# A minibinder for a Brassicaceae TF-B3 domain-containing protein

The starting design is a helical, 63-residue minibinder that lays its first helix across an aromatic-rich surface of its target, a TF-B3 domain-containing protein from Brassicaceae. All structures and binding outcomes here are computed, not measured.

Target sequence: MARTELCRDKPFDPSHPLNIRVKLKASDTGLSNTLTMPKELVEKNLFPWFSKHRCVKLSQHDSVQLVDLFEYDSKITTTLTMKKEKDGNFKFYGWNNILDQRKFKTGDIIGFWWDKFYDRLNFELLSSA

Starting binder: MLSPYERAFLYSRVEQSPEYQAYLAEHGESFDSLSEAFKEFMDRNPPDEEEVRREYEEALARQ

Predicted starting complex, target first:
Amino acid sequence: MARTELCRDKPFDPSHPLNIRVKLKASDTGLSNTLTMPKELVEKNLFPWFSKHRCVKLSQHDSVQLVDLFEYDSKITTTLTMKKEKDGNFKFYGWNNILDQRKFKTGDIIGFWWDKFYDRLNFELLSSA
Amino acid sequence: MLSPYERAFLYSRVEQSPEYQAYLAEHGESFDSLSEAFKEFMDRNPPDEEEVRREYEEALARQ
Repeated sequence: MARTELCRDKPFDPSHPLNIRVKLKASDTGLSNTLTMPKELVEKNLFPWFSKHRCVKLSQHDSVQLVDLFEYDSKITTTLTMKKEKDGNFKFYGWNNILDQRKFKTGDIIGFWWDKFYDRLNFELLSSA
Repeated sequence: MLSPYERAFLYSRVEQSPEYQAYLAEHGESFDSLSEAFKEFMDRNPPDEEEVRREYEEALARQ
């Protein structure tokens, strides 16, 4: 199943303000407890806002960083662990803490937006499969 | 108080603004992160929330 591409190169769209769009795969809704985000999206949309220390740590294979995720619908902030994987993509560990309360499923499209003022990853379900 | 969508619009506008880009060119290397630079710029140049709300509504209407 093809992943939804990032809308980063488009002008700001008030009807689609969350510019990182991820179509959930089976691995994102299963037992792995992880959400996978392609390295290109992370490096282009998250790293510019991270401290130099966090970027250095996330460039190392054995290092992790805590990242807050904020869901608009529930107003809940959940702290996940972010790590670079062997293939260079990034995973957010602890994802099932969110899935246990939200019945996201394969094919759902979730929008993400880095909030540079609150230092967190805002997200919202955009489309239910 | 701005909604999350109005806030995303505001950040996009500020990020693209000539004033912020000039600020980054002059001071950006002194900050540990772009987020710190952005927070400092916003503290020094607080937005007019009513104007932001009107501009967001206008942008939405053009869709």

Helix 1 rests on target Phe12, Pro17 and Trp113, with polar links to Asp115, Lys116 and Glu124. Helix 3 meets target Trp49, Lys116 and Phe117, while helix 4 covers target Pro14. Each mutant is made from the running best, initially this design.

## P4L and A8I

In binder helix 1, Pro4 touches target Tyr72, and Ala8 touches target Phe12 and Trp113. Do P4L and A8I compromise binding?

Prediction: No, they strengthen it, and this becomes the running best. Leu4 adds target Leu18, Trp113, Asn122 and Glu124, while Ile8 adds target Pro17. Larger aliphatic side chains probably fill this surface better, though neither mutation can be credited alone.

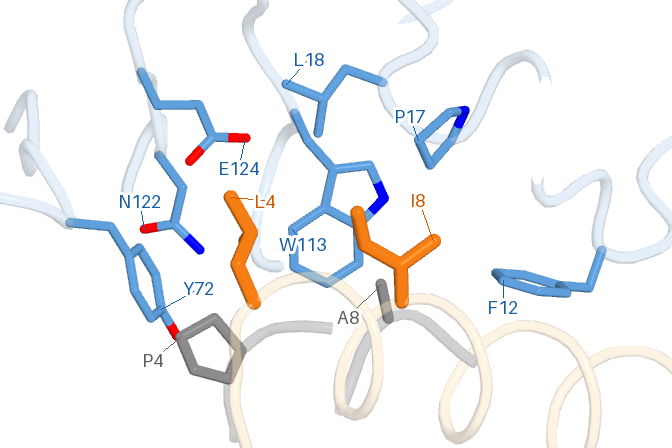
P4L and A8I near target Phe12, Tyr72 and Trp113, with old side chains gray, new ones orange and target residues blue. In every panel, a dashed line is a polar contact in that particular model; only those that persist from model to model count as bonds in the text.

## E15N and K39Y

Binder Glu15 touches target Trp49 and forms a salt bridge with Lys116; binder Lys39 lies against target Phe117. What happens to affinity with E15N and K39Y?

Prediction: It falls sharply. No reliable bound arrangement emerges, so contacts cannot explain why, although neutral asparagine cannot keep a salt bridge.

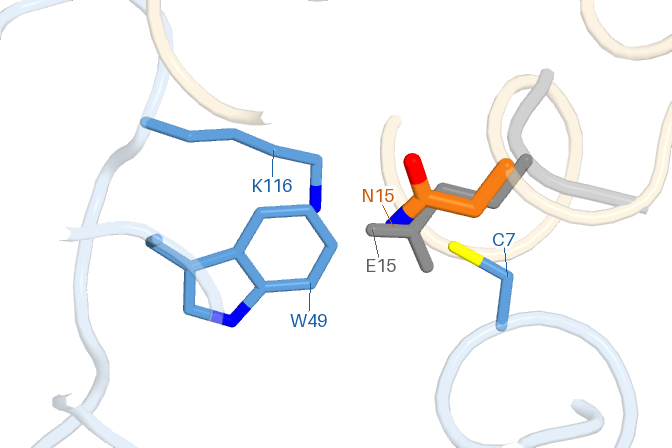
E15N, overlaid on the earlier design's pose, near target Trp49 and Lys116.

## S12H

Binder Ser12, in helix 1, only grazes target Phe12. Does S12H make the binder bind better?

Prediction: Yes, binding goes up greatly, and S12H joins the running best. His12 packs against target Phe12, plausibly because its ring offers more surface than serine. Binder Lys39 also gains a salt bridge to target Asp119, and binder Tyr56 shifts from target Phe12 to Pro14.

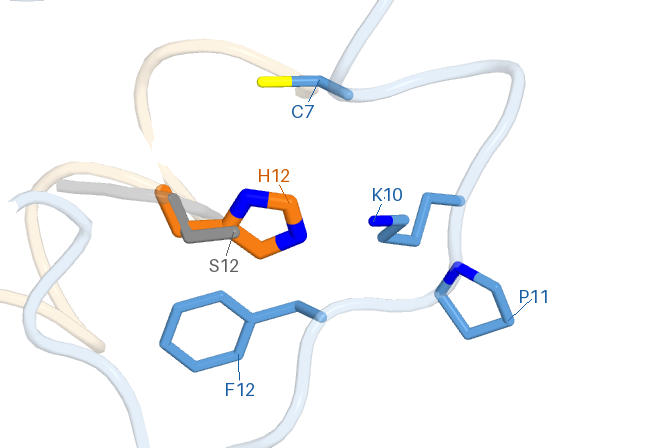
S12H beside target Pro11 and Phe12.

## Y5A and R7A

Binder Tyr5 covers target Pro17 and Leu18 and hydrogen-bonds to Glu124; binder Arg7 rests on target Trp113. Does the mutant with Y5A and R7A hold on as well as before?

Prediction: No, it holds on far less well. Ala5 keeps only target Pro17, and Ala7 scarcely reaches target Tyr72 and Trp113. Lost packing and the missing hydrogen bond are likely causes.

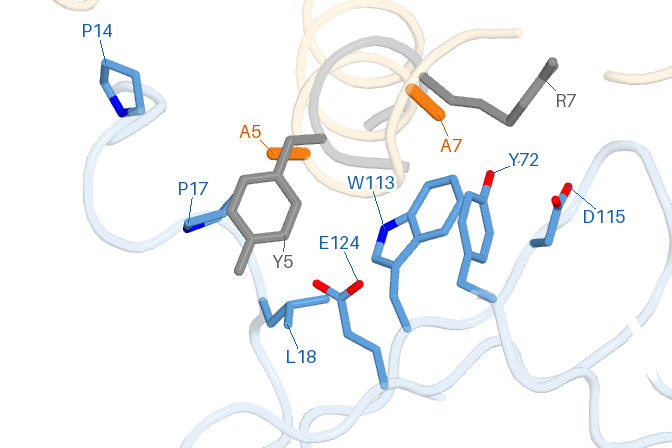
Y5A and R7A near target Pro17, Trp113 and Glu124.

## F9Y and F38M

Binder Phe9 meets target Phe12, while Phe38 in helix 3 meets target Lys116 and Phe117. Does the mutant with F9Y and F38M outperform the running best?

Prediction: No, it underperforms badly. Tyr9 keeps its partner, but Met38 makes no lasting contact, and binder Tyr11 loses its hydrogen bond to target Asp115. Losing the ring at 38 may be responsible, though the added hydroxyl at 9 could also matter.

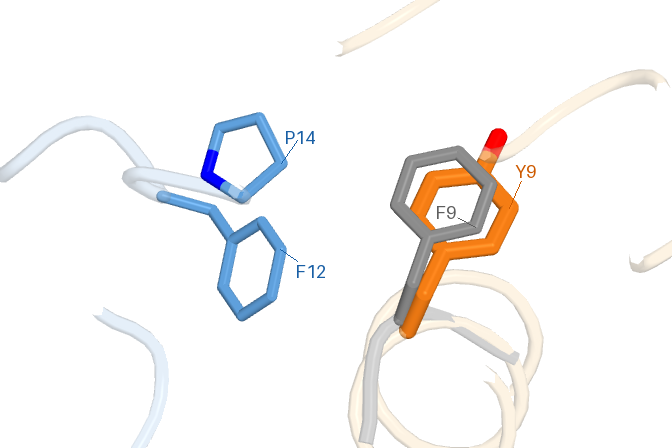
F9Y beside target Phe12 and Pro14.

## H12Q

Binder His12 sits against target Phe12. Which direction does binding move with H12Q?

Prediction: Steeply downward. Gln12 only brushes that ring, and the salt bridge to target Asp119 disappears. Glutamine can mimic some of histidine's hydrogen bonding, so the result suggests that histidine's flat packing surface matters here.

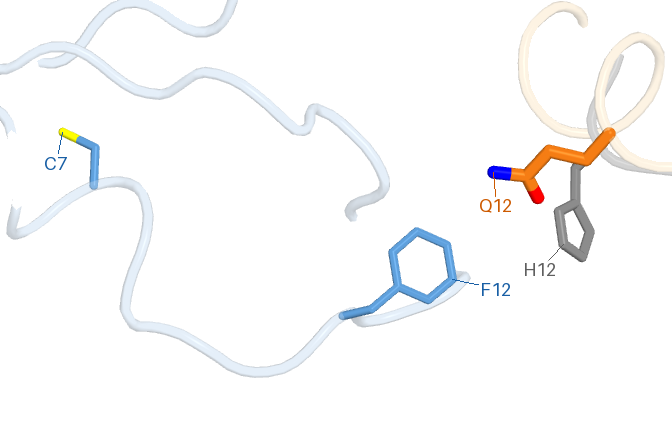
H12Q near target Cys7 and Phe12.

## L34F and Y56N

Binder Leu34 touches target Trp49; Tyr56 in helix 4 covers target Pro14 and hydrogen-bonds to its backbone. Do L34F and Y56N compromise binding?

Prediction: Yes, severely. Phe34 contacts target Arg3 instead of Trp49, while Asn56 loses the hydrogen bond and most of the packing. Asparagine is probably too short, but either mutation could contribute.

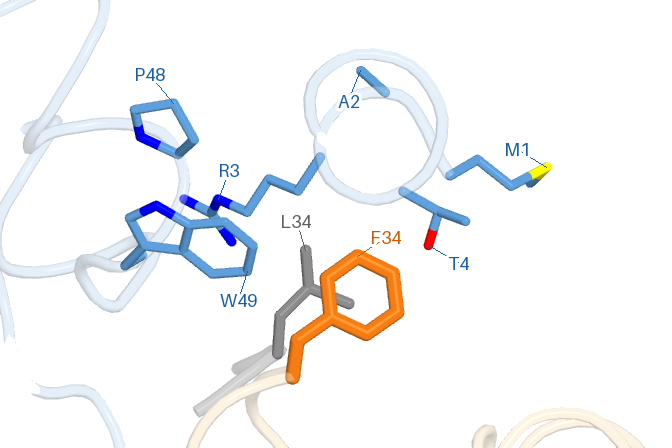
L34F near target Arg3 and Trp49.

## I8T and E15R

Binder Ile8 nestles among target Phe12, Pro17, Leu18 and Trp113, and binder Glu15 pairs with target Lys116. What happens to affinity with I8T and E15R?

Prediction: It drops steeply, leaving no dependable pose to inspect. On chemical grounds, a hydroxyl in a hydrophobic patch and a positive charge facing lysine could both hurt.

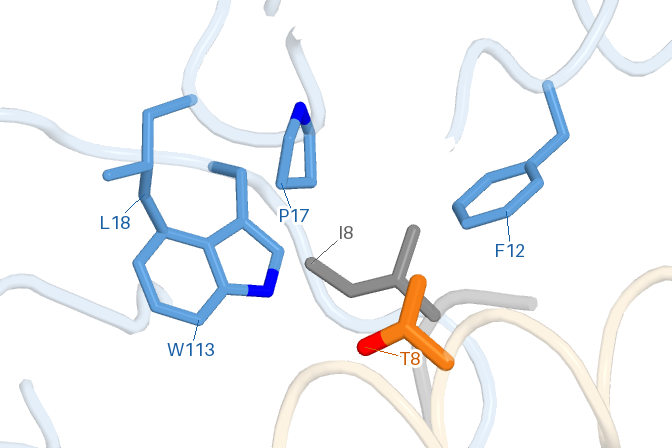
I8T among target Phe12, Pro17, Leu18 and Trp113.

## R7L

Binder Arg7 leans on target Trp113. Does R7L improve binding?

Prediction: No, binding stays about the same, and the running best keeps arginine. Leu7 contacts the same tryptophan, suggesting that nonpolar bulk matters more here than charge.

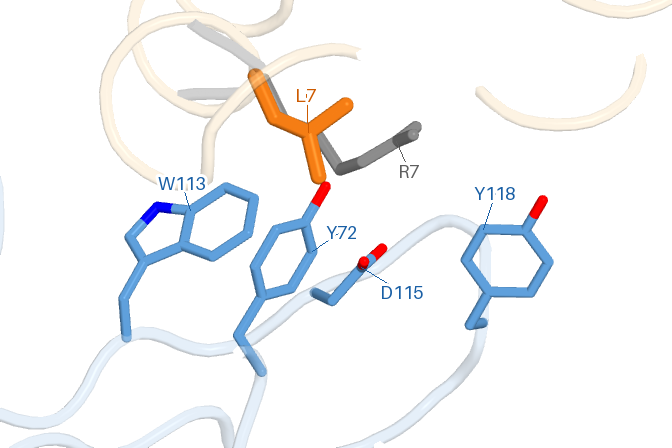
R7L near target Tyr72 and Trp113.

## Y11N and H12F

Binder Tyr11 spans target Trp113, Asp115, Lys116 and Phe117, hydrogen-bonding to Asp115; binder His12 meets target Phe12. Does the mutant with Y11N and H12F hold on as well as before?

Prediction: No, its hold is much weaker. Asn11 retains only target Trp113 and adds a hydrogen bond to Lys116. The new phenylalanine still packs, against target Pro11 and Phe12, so losing tyrosine is the likelier cause, though it is not isolated.

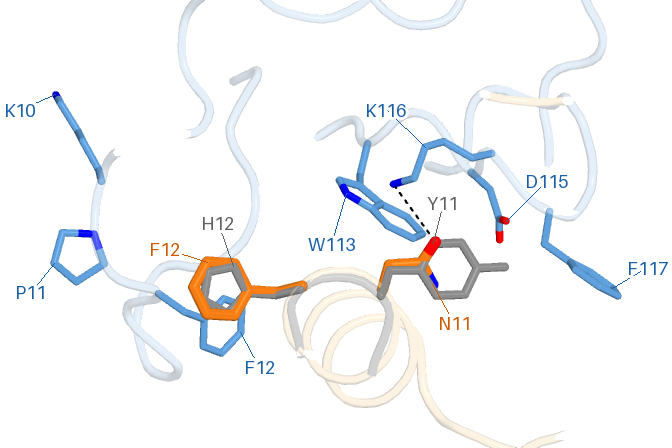
Y11N and H12F near target Phe12, Trp113 and Asp115.

## E15D and Q21D

Binder Glu15 forms a salt bridge with target Lys116, while Gln21 in helix 2 has no stable target contact. Do E15D and Q21D outperform the running best?

Prediction: No, the mutant underperforms. Asp15 keeps the bridge and adds backbone hydrogen bonds with target Arg3 and Arg8, which also form salt bridges with binder Asp21. These added contacts do not explain the decline.

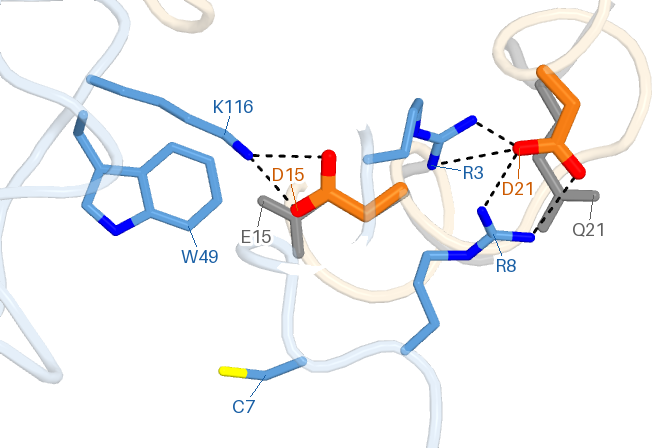
E15D and Q21D near target Arg3, Arg8 and Lys116.

## R7A

Binder Arg7 lies against target Trp113. Which way does binding move with R7A alone?

Prediction: Sharply downward. Ala7 hardly reaches the tryptophan, and the bridge to target Asp119 is lost. Since leucine is tolerated, position 7 appears to need enough length to cover the ring. The earlier double alanine mutant therefore cannot establish the importance of binder Tyr5.

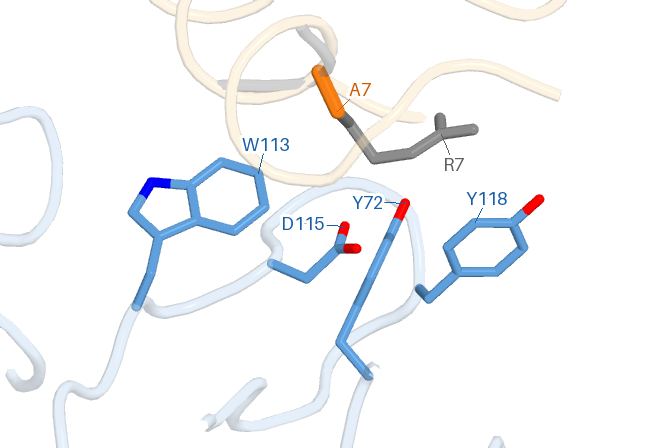
R7A near target Tyr72 and Trp113.

## I8Y and H12M

Binder Ile8 contacts target Phe12, Pro17, Leu18 and Trp113, sharing Phe12 with binder His12. Do I8Y and H12M compromise binding?

Prediction: Yes, greatly. Met12 still meets target Phe12, but binder Tyr8 and Tyr5 both miss target Leu18, and the hydrogen bond to target Pro14 goes. Tyrosine may be too bulky at 8, although losing histidine could also contribute.

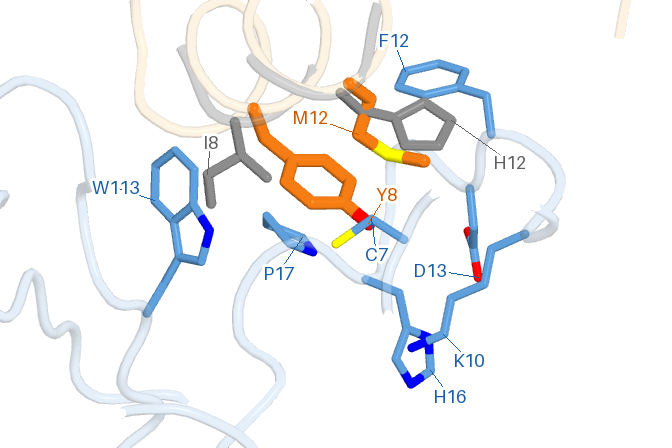
I8Y and H12M near target Phe12, Pro17 and Trp113.

## Y11N and L34W

Binder Tyr11 hydrogen-bonds to target Asp115 amid Trp113, Lys116 and Phe117; binder Leu34 touches target Trp49. What happens to affinity with Y11N and L34W?

Prediction: It falls a long way. Trp34 preserves leucine's contact, but Asn11 keeps only target Trp113. Both mutants carrying Y11N fare poorly, which points toward the tyrosine without proving its role.

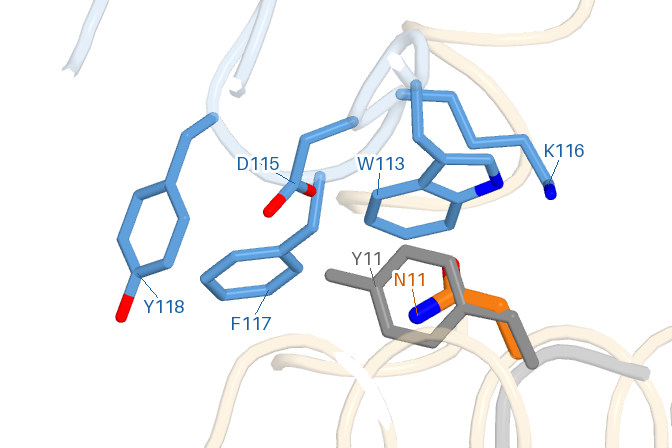
Y11N near target Trp113, Asp115 and Phe117.

## H12V and L34F

Binder His12 and Leu34 rest on target Phe12 and Trp49, respectively. Do H12V and L34F improve binding?

Prediction: No, the mutant binds much worse. Both new residues keep those partners, but binder Lys39 loses its bridge to target Asp119, and binder Gln63 its hydrogen bonds to target Asp13 and Ser15. Valine's low helix propensity might contribute; the local contacts offer no clear explanation.

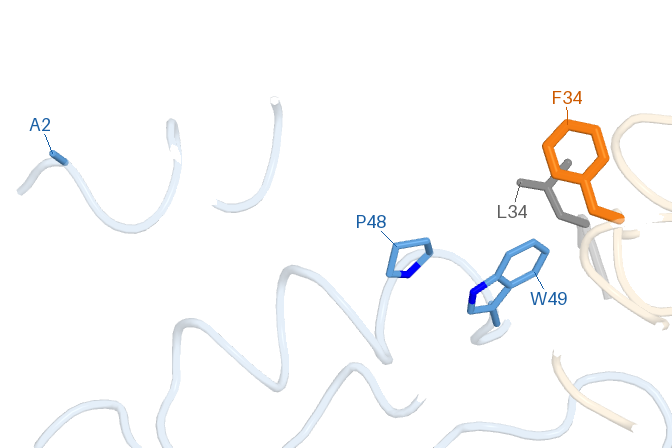
L34F beside target Pro48 and Trp49.

## E36D and D43N

In binder helix 3, Glu36 has no persistent target contact, and Asp43 just skims target Phe117. Does the mutant with E36D and D43N hold on as well as before?

Prediction: Yes, and even better, making it the running best. Asp36 stays out of contact, Asn43 settles against target Phe117, and binder Ser35 moves its hydrogen bond from the backbone of target Trp49 to that of Lys116. A neutral amide may suit the aromatic ring better than a carboxylate, though the two mutations are not tested separately.

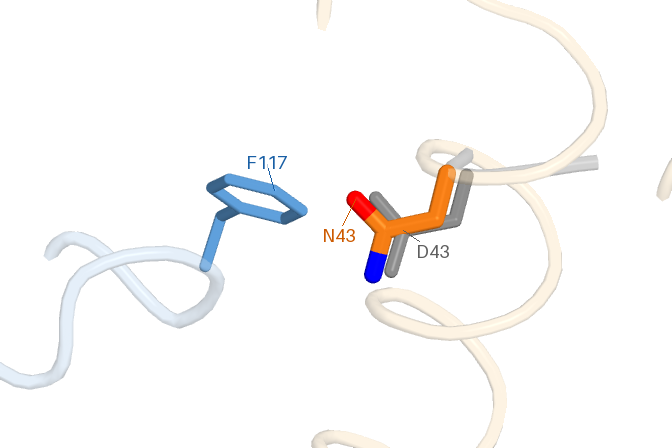
D43N beside target Phe117.

## M1E and A59P

Binder Met1 lightly brushes target Tyr72 and Lys75, while Ala59 in helix 4 contacts target Pro14. Do M1E and A59P outperform the running best?

Prediction: No, the mutant falls far short. Neither new residue holds a contact, and binder Tyr56 and Leu60 both leave target Pro14. Proline, which lacks a backbone amide hydrogen, probably distorts helix 4, though M1E may share the blame.

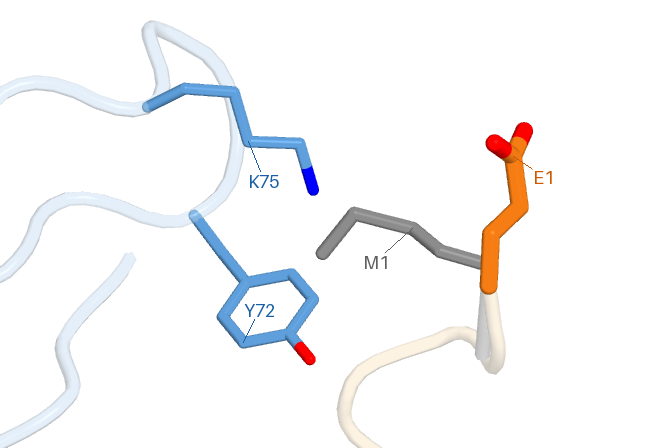
M1E near target Tyr72 and Lys75.

## Q21M and K39R

Binder Gln21 has no regular target partner; binder Lys39 touches target Phe117 and pairs with Asp119. Which direction does binding move with Q21M and K39R?

Prediction: Downward. Met21 remains unengaged, while Arg39 keeps both contacts and adds hydrogen bonds to the backbone of target Lys116 and Phe117. Binder Ser35 switches back to target Trp49, perhaps displaced by arginine, but the contacts do not settle the cause.

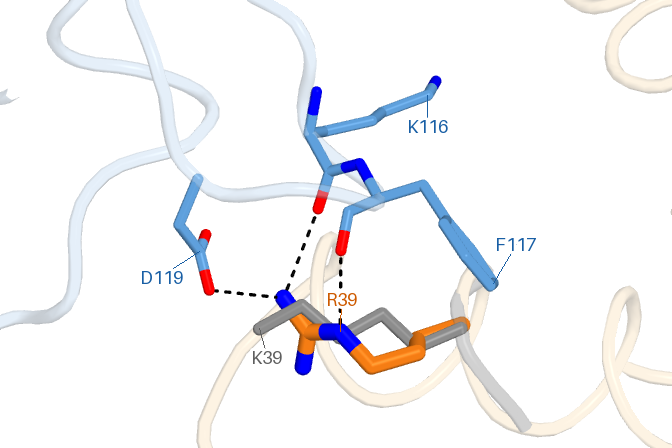
K39R near target Lys116, Phe117 and Asp119.

## The final design

The overall best carries P4L, A8I, S12H, E36D and D43N. It is predicted to bind far better than the start, with a confidently modelled interface.

Final binder: MLSLYERIFLYHRVEQSPEYQAYLAEHGESFDSLSDAFKEFMNRNPPDEEEVRREYEEALARQ

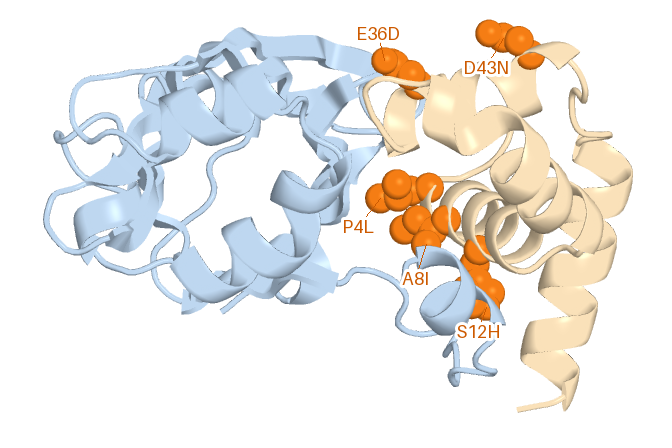
The final complex, with the target pale blue, the binder pale orange and the mutated side chains as orange spheres.

## What this target wants from a binder

The predictions favor a first helix that fills the hydrophobic surface formed by target Phe12, Pro17, Leu18 and Trp113. On the binder, that means medium-sized aliphatic residues at 4 and 8, arginine or leucine at 7, and histidine at 12. Binder Tyr5, Tyr11 and Glu15 combine packing with polar links to target Glu124, Asp115 and Lys116, respectively.

Around that helix, the favored binder has Leu34 on target Trp49, Phe38 on target Lys116, Lys39 paired with target Asp119, and neutral Asn43 on target Phe117. An intact helix 4 holds Tyr56 against target Pro14.

The predictions argue against alanine at binder position 7, serine or glutamine at 12, trimming the interface aromatics, altering Glu15, and proline in helix 4. Evidence is firmest at 7 and 12, where mutations are tested alone. Extra hydrogen bonds and salt bridges do not by themselves ensure stronger predicted binding.